Single and paired swaps in a nanobody against an isochorismatase-like protein

The target is an isochorismatase-like domain-containing protein from Hypocreales, possibly one domain of a longer chain: MSSKTNTADAHPPAKTALLLLDYQNYIVNMINPPEVQSKVVDSVAALLKAAREASAPIFHCHIDFETEPVPTSKLTDRWESALKPMLASSPEQGQEWPTLTPPSTAAANEHTVTKRPGCVSAMKSKDILSLLRDKYEVESIVMCGLITSGALVSTAREAADLGFVTTVVEDGCWDYNSDAHRVVIDSVVPMTAWVASLEEALKIYKI

The starting binder is a 113-residue nanobody (VHH): QVQLVESGGGLVQPGRSLRLSCAASGYDFDYYDMAWYRQAPGKQRELVASILSDGITGYADSVKGRFTISRDNGKNTVYLQMNSLKPEDTAVYYCNVIDLNYWGQGTQVTVSS

The two are predicted to dock like this:
Amino acid sequence: MSSKTNTADAHPPAKTALLLLDYQNYIVNMINPPEVQSKVVDSVAALLKAAREASAPIFHCHIDFETEPVPTSKLTDRWESALKPMLASSPEQGQEWPTLTPPSTAAANEHTVTKRPGCVSAMKSKDILSLLRDKYEVESIVMCGLITSGALVSTAREAADLGFVTTVVEDGCWDYNSDAHRVVIDSVVPMTAWVASLEEALKIYKI
Amino acid sequence: QVQLVESGGGLVQPGRSLRLSCAASGYDFDYYDMAWYRQAPGKQRELVASILSDGITGYADSVKGRFTISRDNGKNTVYLQMNSLKPEDTAVYYCNVIDLNYWGQGTQVTVSS
């Protein structure tokens, strides 16, 4: 008779947002070897396709490289010494991975939102909360992202604190530190959020 | 312990080339971005070049087109190929592990006729 409301399947696809975290070229390019990169990207593409078919709200969450980190951020060193010079030489490295980029005809409920460099959680993205709560009345969030010990875990924990049912799709996540990835997925995320395989996540959007 | 050992500096005439090396140990080299900085007498230390863990590079405007940063993850080594050297390139050159804030002792490059 009564059903619990703390699982993804308790919420309709229209109120289940998909958040894709930081699939920008220079970050995706860190994934090695190439077959692992392809598997991660293909998993995200499949999830994206399922969310579009279900007419779910979709958020492409990016780091805004036209802004700077706050001066107190530890990221300022990496920003000044590595990321800024790399982007000056190769601006395309800051763009989203081509196969994940929304087409010009993307539905009105597919958004690109940005956060300042140094903000780790995508929930710090401009306007994301008003879109999630006020526009789409989102109840559940499905997410994946790069890297697992960075944007992914911070976003998952903040989303749960904000009262969203939170599901991390592990097949779309990667970290250059495999030990950190394993600990975050197995021990940290499950404390406040759900972990799903790609197959399980696709069922969330099945109409 | 993290150790960064620069080598390859010296005295050269303008227009000549040098190749700097930075041998790294004591951390997981493959996972971290690396940079070369330089410091001339009386000046602040400045970025010269950076290389991400996957080999993507960035350069300061003053060296772009003349200097090339590279890395060999199999040898835990970062290189700086410096071509068409100018007197303005005279400095102590340091390698750096960006996110861990480790620095080498530096190697002197002097460009003088």

The site is mostly helical. It takes in target Tyr26, Asn29 and Met30, a stretch from Lys74 to Gln93 that includes Arg78, Ser81, Ala82, Pro85 and Met86, and the loop residues Tyr176 and Asn177. Numbering runs sequentially along each chain and follows no antibody scheme. Every structure and every verdict on binding here is computed, not measured. Each trial starts from the best design so far, the parent sequence.

1. The first swap is asparagine in place of Asp54, in the binder's CDR2. The starting design has no reliable placement on the target, so the aspartate has no contacts to describe. When you put this asparagine into the binder, predicted affinity rises. The nanobody now settles on the site, with Asn54 hydrogen-bonding to the backbone of target Tyr26 and resting against Met30. A neutral amide can donate a hydrogen bond and is cheaper to bury than a carboxylate, which probably suits this patch. The variant becomes the parent sequence.

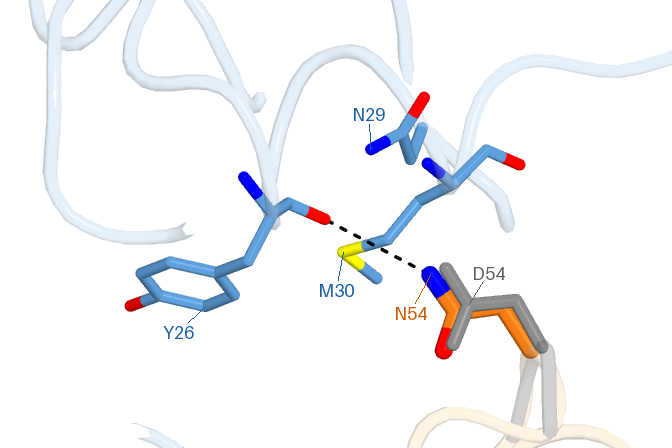
Asparagine in place of binder Asp54, with target Tyr26, Asn29 and Met30; in the close-ups the old side chain is gray, the new one orange and the target's residues blue. Dashes in these pictures mark polar contacts in a single prediction; some don't hold up in repeat predictions, and the text doesn't count them.

2. Asparagine goes in place of Asp33, a CDR1 residue that forms a salt bridge with target Arg78. This variant's engagement with the target is predicted to fade sharply, and no convincing complex remains. Since the two side chains are nearly the same size, the lost charge is the likely cause. Asp33 stays.

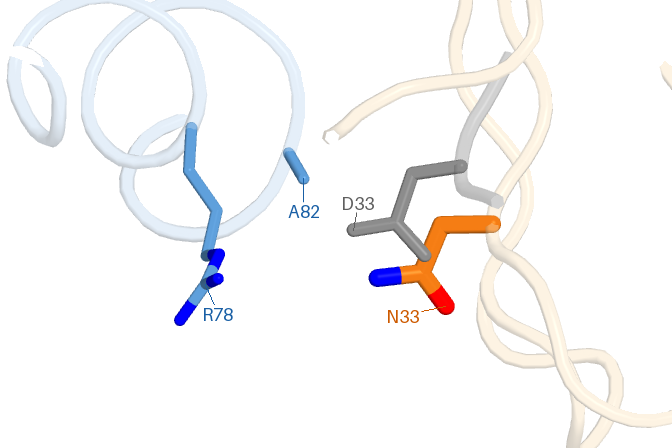
Asparagine in place of binder Asp33, with target Arg78 and Ala82.

3. Next is asparagine in place of Asp99, in CDR3, which also pairs with target Arg78. The model suggests that this leaves affinity about where it was. Asn99 only grazes target Lys74 and Arg78, so this salt bridge seems to be worth much less than the one from Asp33. The parent sequence is unchanged.

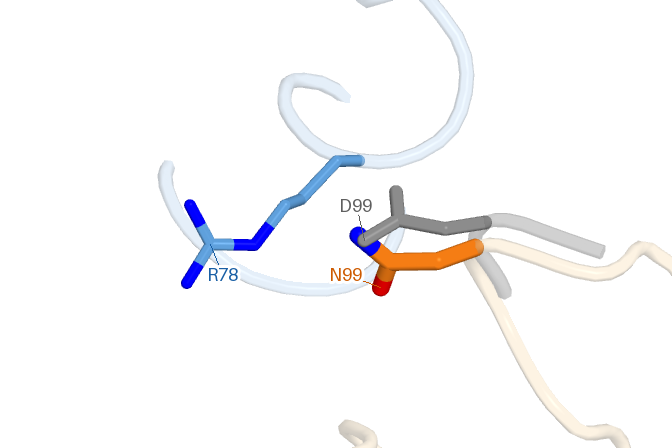
Asparagine in place of binder Asp99, with target Arg78.

4. This trial puts arginine in place of Ser50 and serine in place of Thr57, both in CDR2. Ser50 hydrogen-bonds to the backbone of target Ser81, while Thr57 just brushes target Met86 and Ser89. The pair is predicted to be severely detrimental to binding and is dropped. The binder loses its defined position, plausibly because arginine cannot fit where serine sits against the helix, though the two swaps cannot be separated.

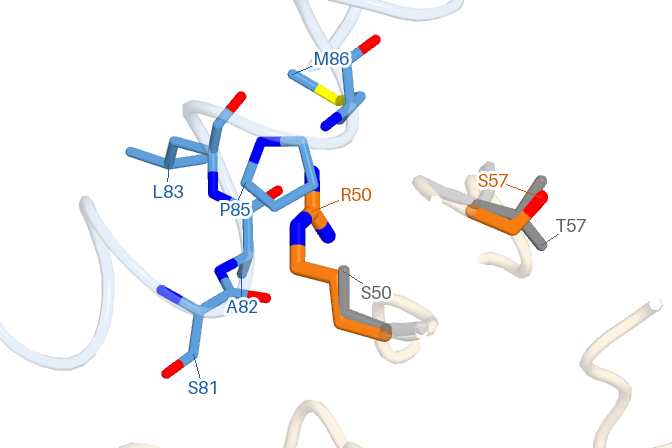
Arginine in place of binder Ser50 and serine in place of Thr57, overlaid on the parent's pose, with target Ser81, Ala82, Leu83, Pro85 and Met86.

5. Histidine goes in place of Tyr31, whose ring reaches from CDR1 to lie against target Tyr176. The variant is expected to bind about as avidly as the parent sequence. His31 lies against the same tyrosine, so a smaller ring apparently does the job about as well. The swap is not carried forward.

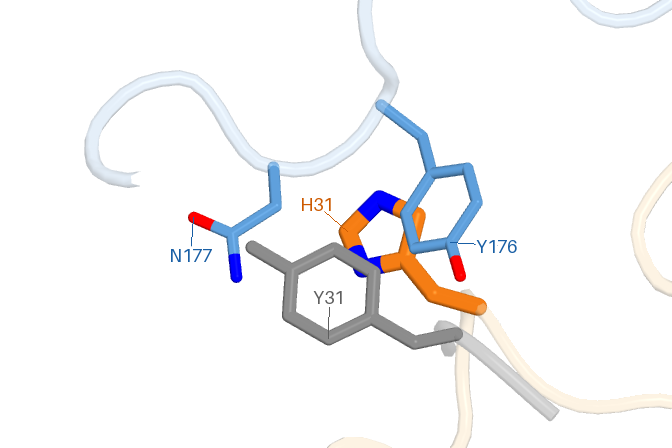
Histidine in place of binder Tyr31, with target Tyr176 and Asn177.

6. The binder takes tryptophan in place of Tyr31, the partner of target Tyr176, and glutamate in place of Asp99, which bridges to target Arg78. When you put both in, predicted affinity rises. Trp31 spans target Tyr176 and Asn177. Glu99 keeps the salt bridge, lies along Arg78 and adds a backbone hydrogen bond to target Lys74. The broader ring and the longer acid may each help, but neither can be credited alone. Both enter the parent sequence.

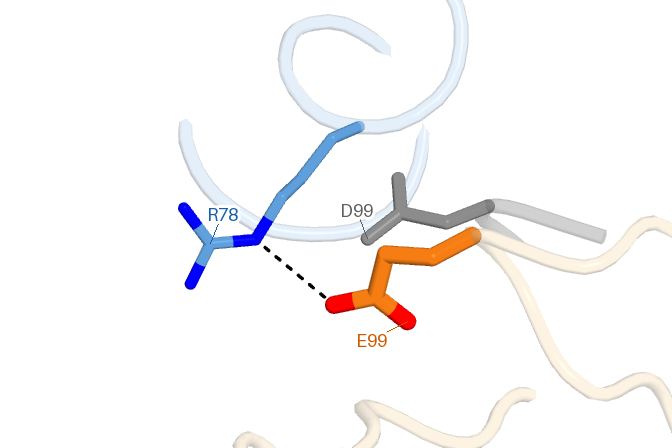
Glutamate in place of binder Asp99, with target Arg78.

7. Glycine goes in place of Leu52, in CDR2, and valine in place of Glu99. The leucine covers target Ala82 and Met86, and the glutamate holds target Lys74 and Arg78. Modelled engagement fades steeply, leaving no dependable binding mode. Glycine removes a hydrophobic side chain and valine cannot form a salt bridge, so either or both could be responsible. Neither is kept.

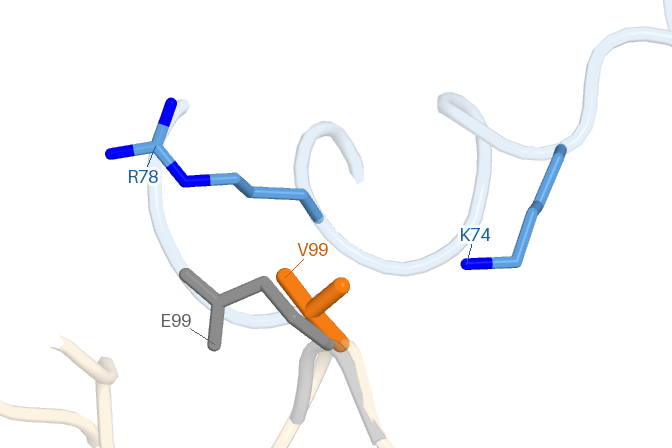
Valine in place of binder Glu99, overlaid on the parent's pose, with target Lys74 and Arg78.

8. Threonine goes in place of binder Ser50, which bonds to the backbone of target Ser81. The model suggests that affinity stays roughly where it was. Thr50 preserves that hydrogen bond and also presses on target Ser81, Ala82 and Pro85. The small hydroxyl is probably what matters, with the added methyl tolerated but bringing no clear gain. The parent sequence keeps serine.

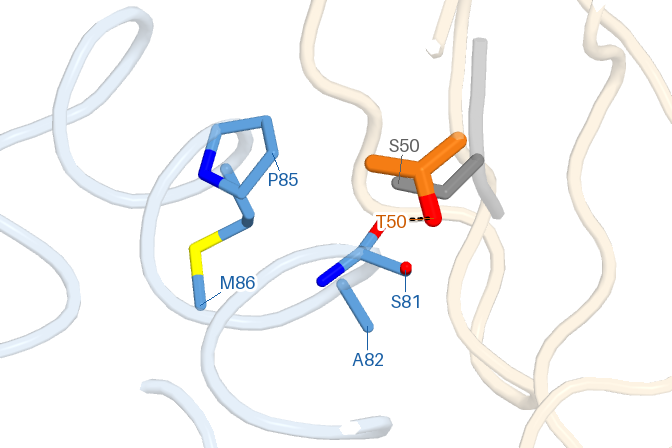
Threonine in place of binder Ser50, with target Ser81, Ala82, Pro85 and Met86.

9. The swap here is tyrosine in place of Glu99, the binder's link to target Lys74 and a partner of Arg78. It is predicted to be highly detrimental to binding, and the nanobody can no longer be placed with confidence. Charge alone is an unlikely explanation, since neutral asparagine is tolerated here in trial 3, albeit in an earlier parent. A bulky, rigid ring may simply fit badly beside Arg78. Glu99 stays.

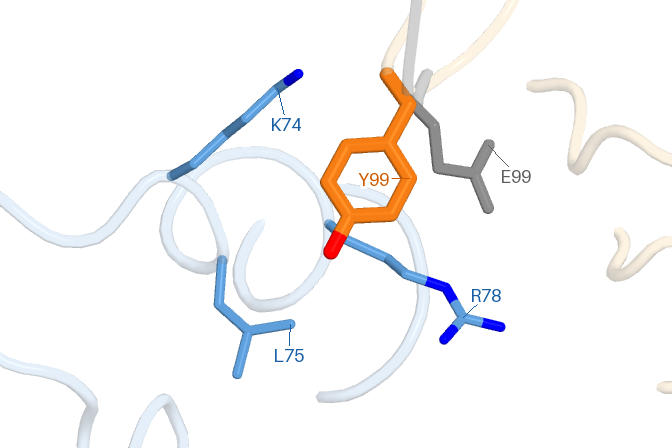
Tyrosine in place of binder Glu99, with target Lys74, Leu75 and Arg78.

10. Asparagine goes in place of binder Ser50, again at the hydrogen bond to the backbone of target Ser81. This variant is expected to bind far less avidly than the parent sequence, and is set aside. It finds no well-defined seat on the target. Given that threonine is accepted, the amide probably reaches too far, or has the wrong geometry, for this close approach to the helix.

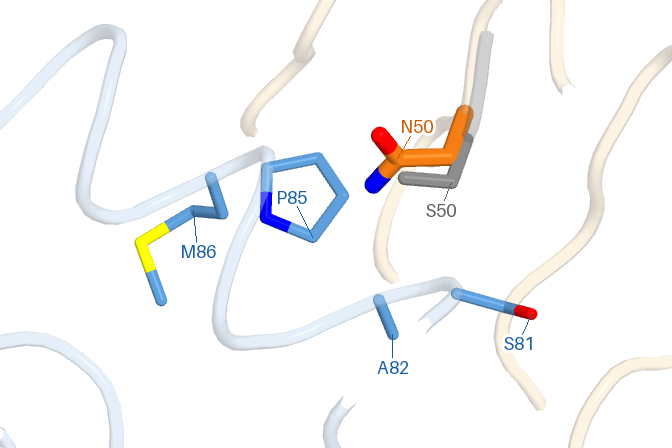
Asparagine in place of binder Ser50, with target Ser81, Ala82, Pro85 and Met86.

11. This trial combines isoleucine in place of binder Trp31 with valine in place of Ile56, in CDR2. The tryptophan rests on target Tyr176 and Asn177, and Ile56 sits among target Tyr26, Met86 and Gln93. When you make both swaps, predicted affinity falls. Ile31 retains only Tyr176 and Val56 only Met86. Elsewhere, binder Asn54 loses its packing against target Asn29, and Glu99 its backbone bond to target Lys74. The smaller side chains seem to leave the surface underfilled, and both are discarded.

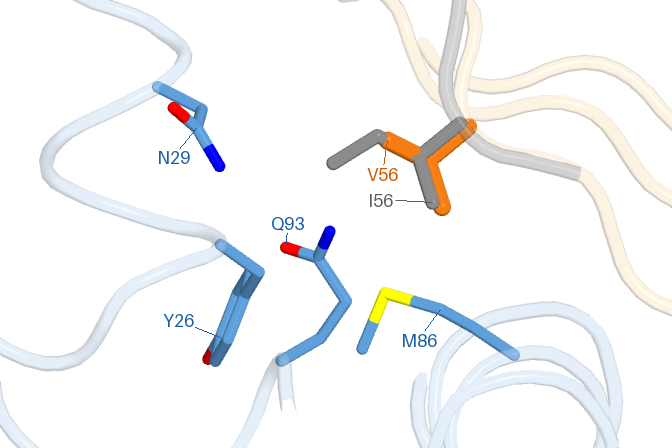
Valine in place of binder Ile56, with target Tyr26, Asn29, Met86 and Gln93.

12. Proline goes in place of Tyr32, a CDR1 residue with no consistent target contact. Engagement is predicted to fade drastically, with no credible complex left. Direct contacts do not explain this. Proline restricts the backbone and removes its amide hydrogen, so it may distort the loop that presents Trp31 and Asp33 on either side. Tyr32 is retained.

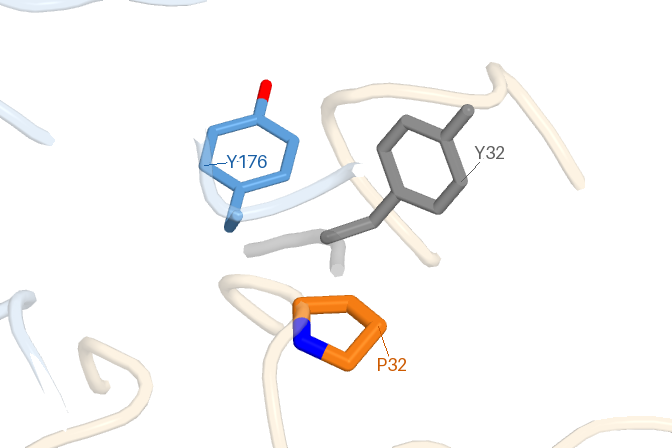
Proline in place of binder Tyr32, with target Tyr176.

13. Threonine goes in place of Asp28, another CDR1 residue without a lasting contact on the target. The model suggests that this leaves affinity much higher than before. Thr28 makes no steady contact either, and binder Ile98 even loses its packing against target Ala82, so the contacts do not account for the gain. An effect on loop shape or overall charge is possible. Thr28 joins the parent sequence.

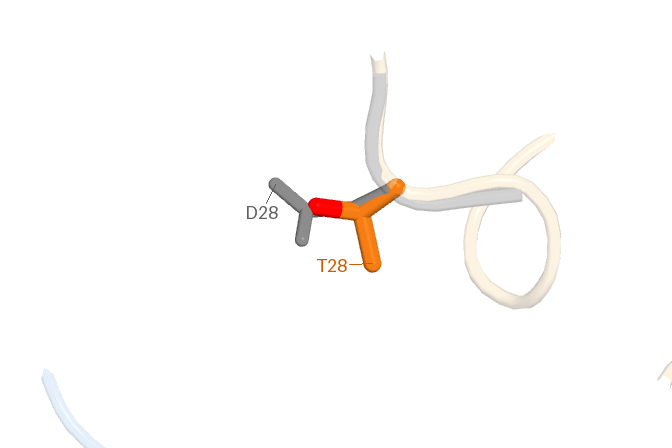
Threonine in place of binder Asp28, with no target residue near enough to draw.

14. Phenylalanine goes in place of both Trp31 and Ser53 of the binder. In this parent, Trp31 lies against target Tyr176 and Asn177 and hydrogen-bonds to the Tyr176 backbone, while Ser53, in CDR2, skims target Met30. The pair is predicted to be strongly detrimental to binding. Phe31 keeps the packing without the hydrogen bond, and Phe53 meets Met30 and Tyr176, but the bonds from binder Asn54 to target Tyr26 and from Glu99 to target Lys74 disappear. Added bulk at position 53 may shift the binder, although the change at 31 could share the blame. Neither swap is adopted.

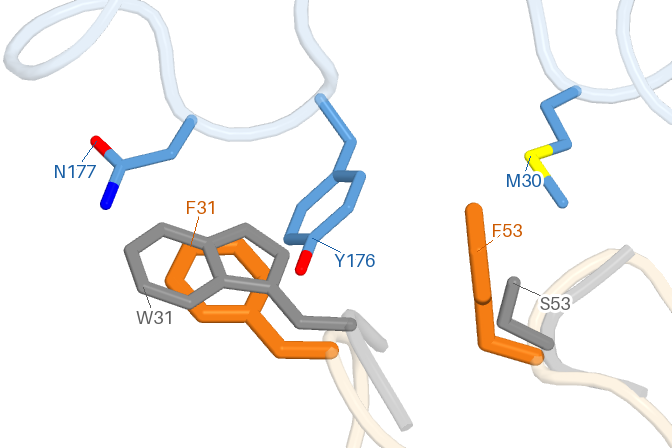
Phenylalanine in place of binder Trp31 and Ser53, with target Met30, Tyr176 and Asn177.

15. Arginine goes in place of binder Glu99, which has its salt bridge to target Arg78 and its backbone bond to Lys74. The variant is expected to bind less avidly than the parent sequence. Arg99 still lies against Arg78, bringing like charges together, and finds a hydrogen bond to target Tyr176. Repulsion probably explains the loss, while flexibility and the new bond may be why arginine fares better than tyrosine. The glutamate remains.

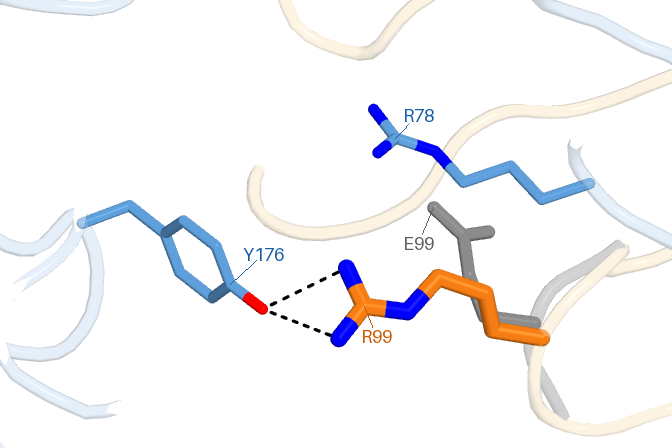
Arginine in place of binder Glu99, with target Arg78 and Tyr176.

16. The binder takes arginine in place of Leu52, over target Ala82 and Met86, and isoleucine in place of Glu99, beside target Lys74 and Arg78. When you put these in, predicted affinity falls a long way, and no trustworthy arrangement emerges. A charge on a nonpolar patch and a branched hydrocarbon beside a charge both look like mismatches, though their shares are unknown. The parent sequence stands.

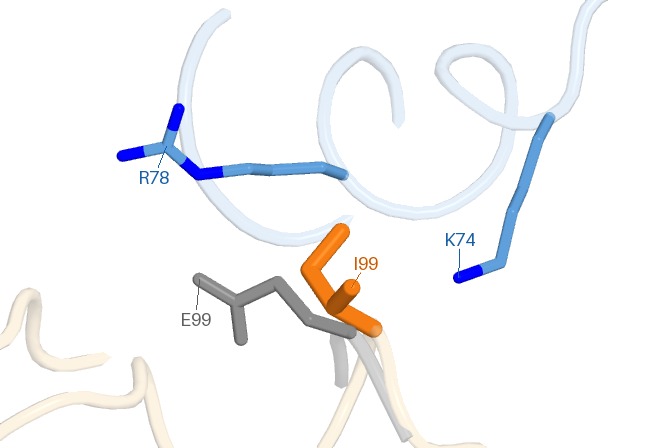
Isoleucine in place of binder Glu99, overlaid on the parent's pose, with target Lys74 and Arg78.

17. Tyrosine goes in place of binder Trp31, and glycine in place of Asn54. Trp31 has its packing and hydrogen bond at the target's Tyr176 loop, while Asn54 bonds to the backbone of target Tyr26 and Asn29 and leans on Asn29 and Met30. Computed engagement fades markedly. Tyr31 still covers Tyr176 and Asn177 but lacks the hydrogen bond, Gly54 scarcely reaches Met30, and binder Glu99 loses its bond to target Lys74. The combined loss of hydrogen bonds is the likely cause, and the pair is dropped.

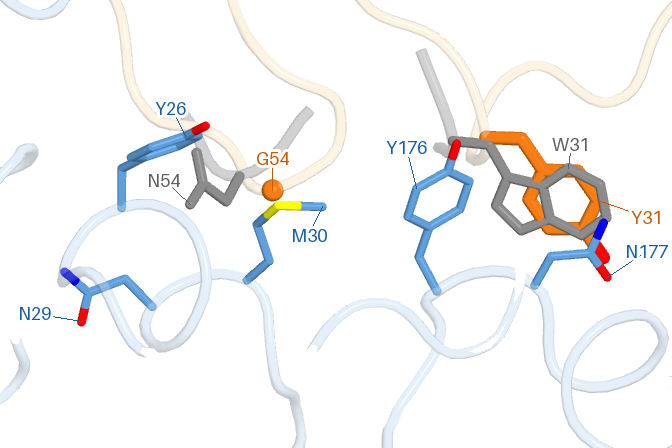
Tyrosine in place of binder Trp31 and glycine in place of Asn54, with target Tyr26, Asn29, Met30, Tyr176 and Asn177.

18. Leucine goes in place of Ile56 and glutamine in place of Tyr59, both in CDR2. Ile56 nestles among target Tyr26, Met86 and Gln93, while Tyr59 lightly touches target Pro85 and Ser89. Applied to this binder, the pair is predicted to be beneficial for binding. Leu56 keeps the same partners and Gln59 merely grazes Pro85, so the contacts offer little explanation. Leucine's branching may fit better, or glutamine may suit the rim of the interface. Both are kept.

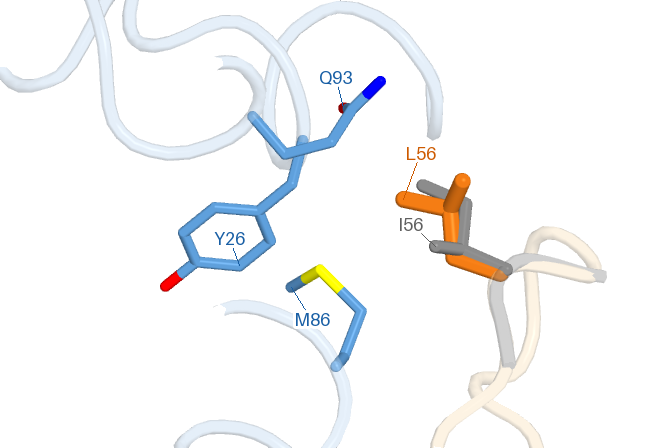
Leucine in place of binder Ile56, with target Tyr26, Met86 and Gln93.

The best design overall comes from trial 18 and differs from the start by Thr28, Trp31, Asn54, Leu56, Gln59 and Glu99. Its interface is modelled with confidence, and it is predicted to bind far better than the starting nanobody.

Its sequence is: QVQLVESGGGLVQPGRSLRLSCAASGYTFDWYDMAWYRQAPGKQRELVASILSNGLTGQADSVKGRFTISRDNGKNTVYLQMNSLKPEDTAVYYCNVIELNYWGQGTQVTVSS

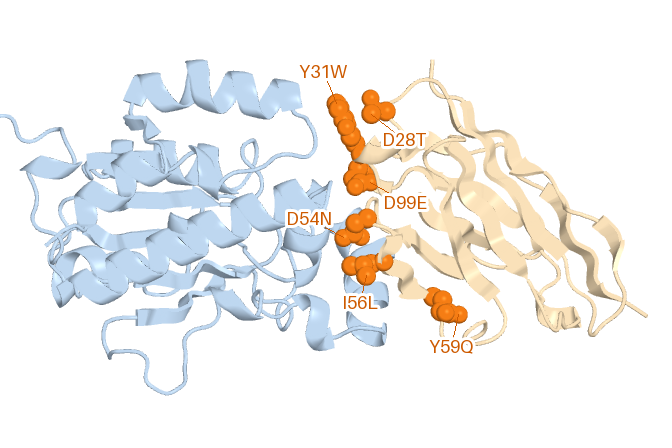
The whole final complex, with the target pale blue, the binder pale orange and the side chains that differ from the start as orange spheres.

The predictions favor a binder that meets target Arg78 with acidic side chains. Asp33 is the clearest requirement, since even its amide counterpart fails. Binder position 99 depends less strictly on charge, but glutamate serves well there, whereas arginine and especially tyrosine do not. Against the backbone of target Ser81, binder position 50 needs a small hydroxyl, either serine or threonine. Framework Tyr37 and Leu47 and CDR3 Ile98 also contact that target serine, though no trial varies them.

Around target Met86, the favored design has aliphatic side chains at binder positions 52 and 56, both leucine. It offers the neutral amide of Asn54 to the backbone of target Tyr26, and an aromatic ring at position 31 to target Tyr176 and Asn177. The evidence for the leucines, for Gln59 and for tryptophan as that ring comes only from paired swaps. Away from the contacts, threonine is strongly preferred to aspartate at binder position 28, for reasons that remain unclear. The predictions argue against proline at 32, aspartate at 54 and side chains larger than threonine at 50, and more tentatively against bulk at 53, charge at 52, or trimming the side chains at 52, 54 and 56.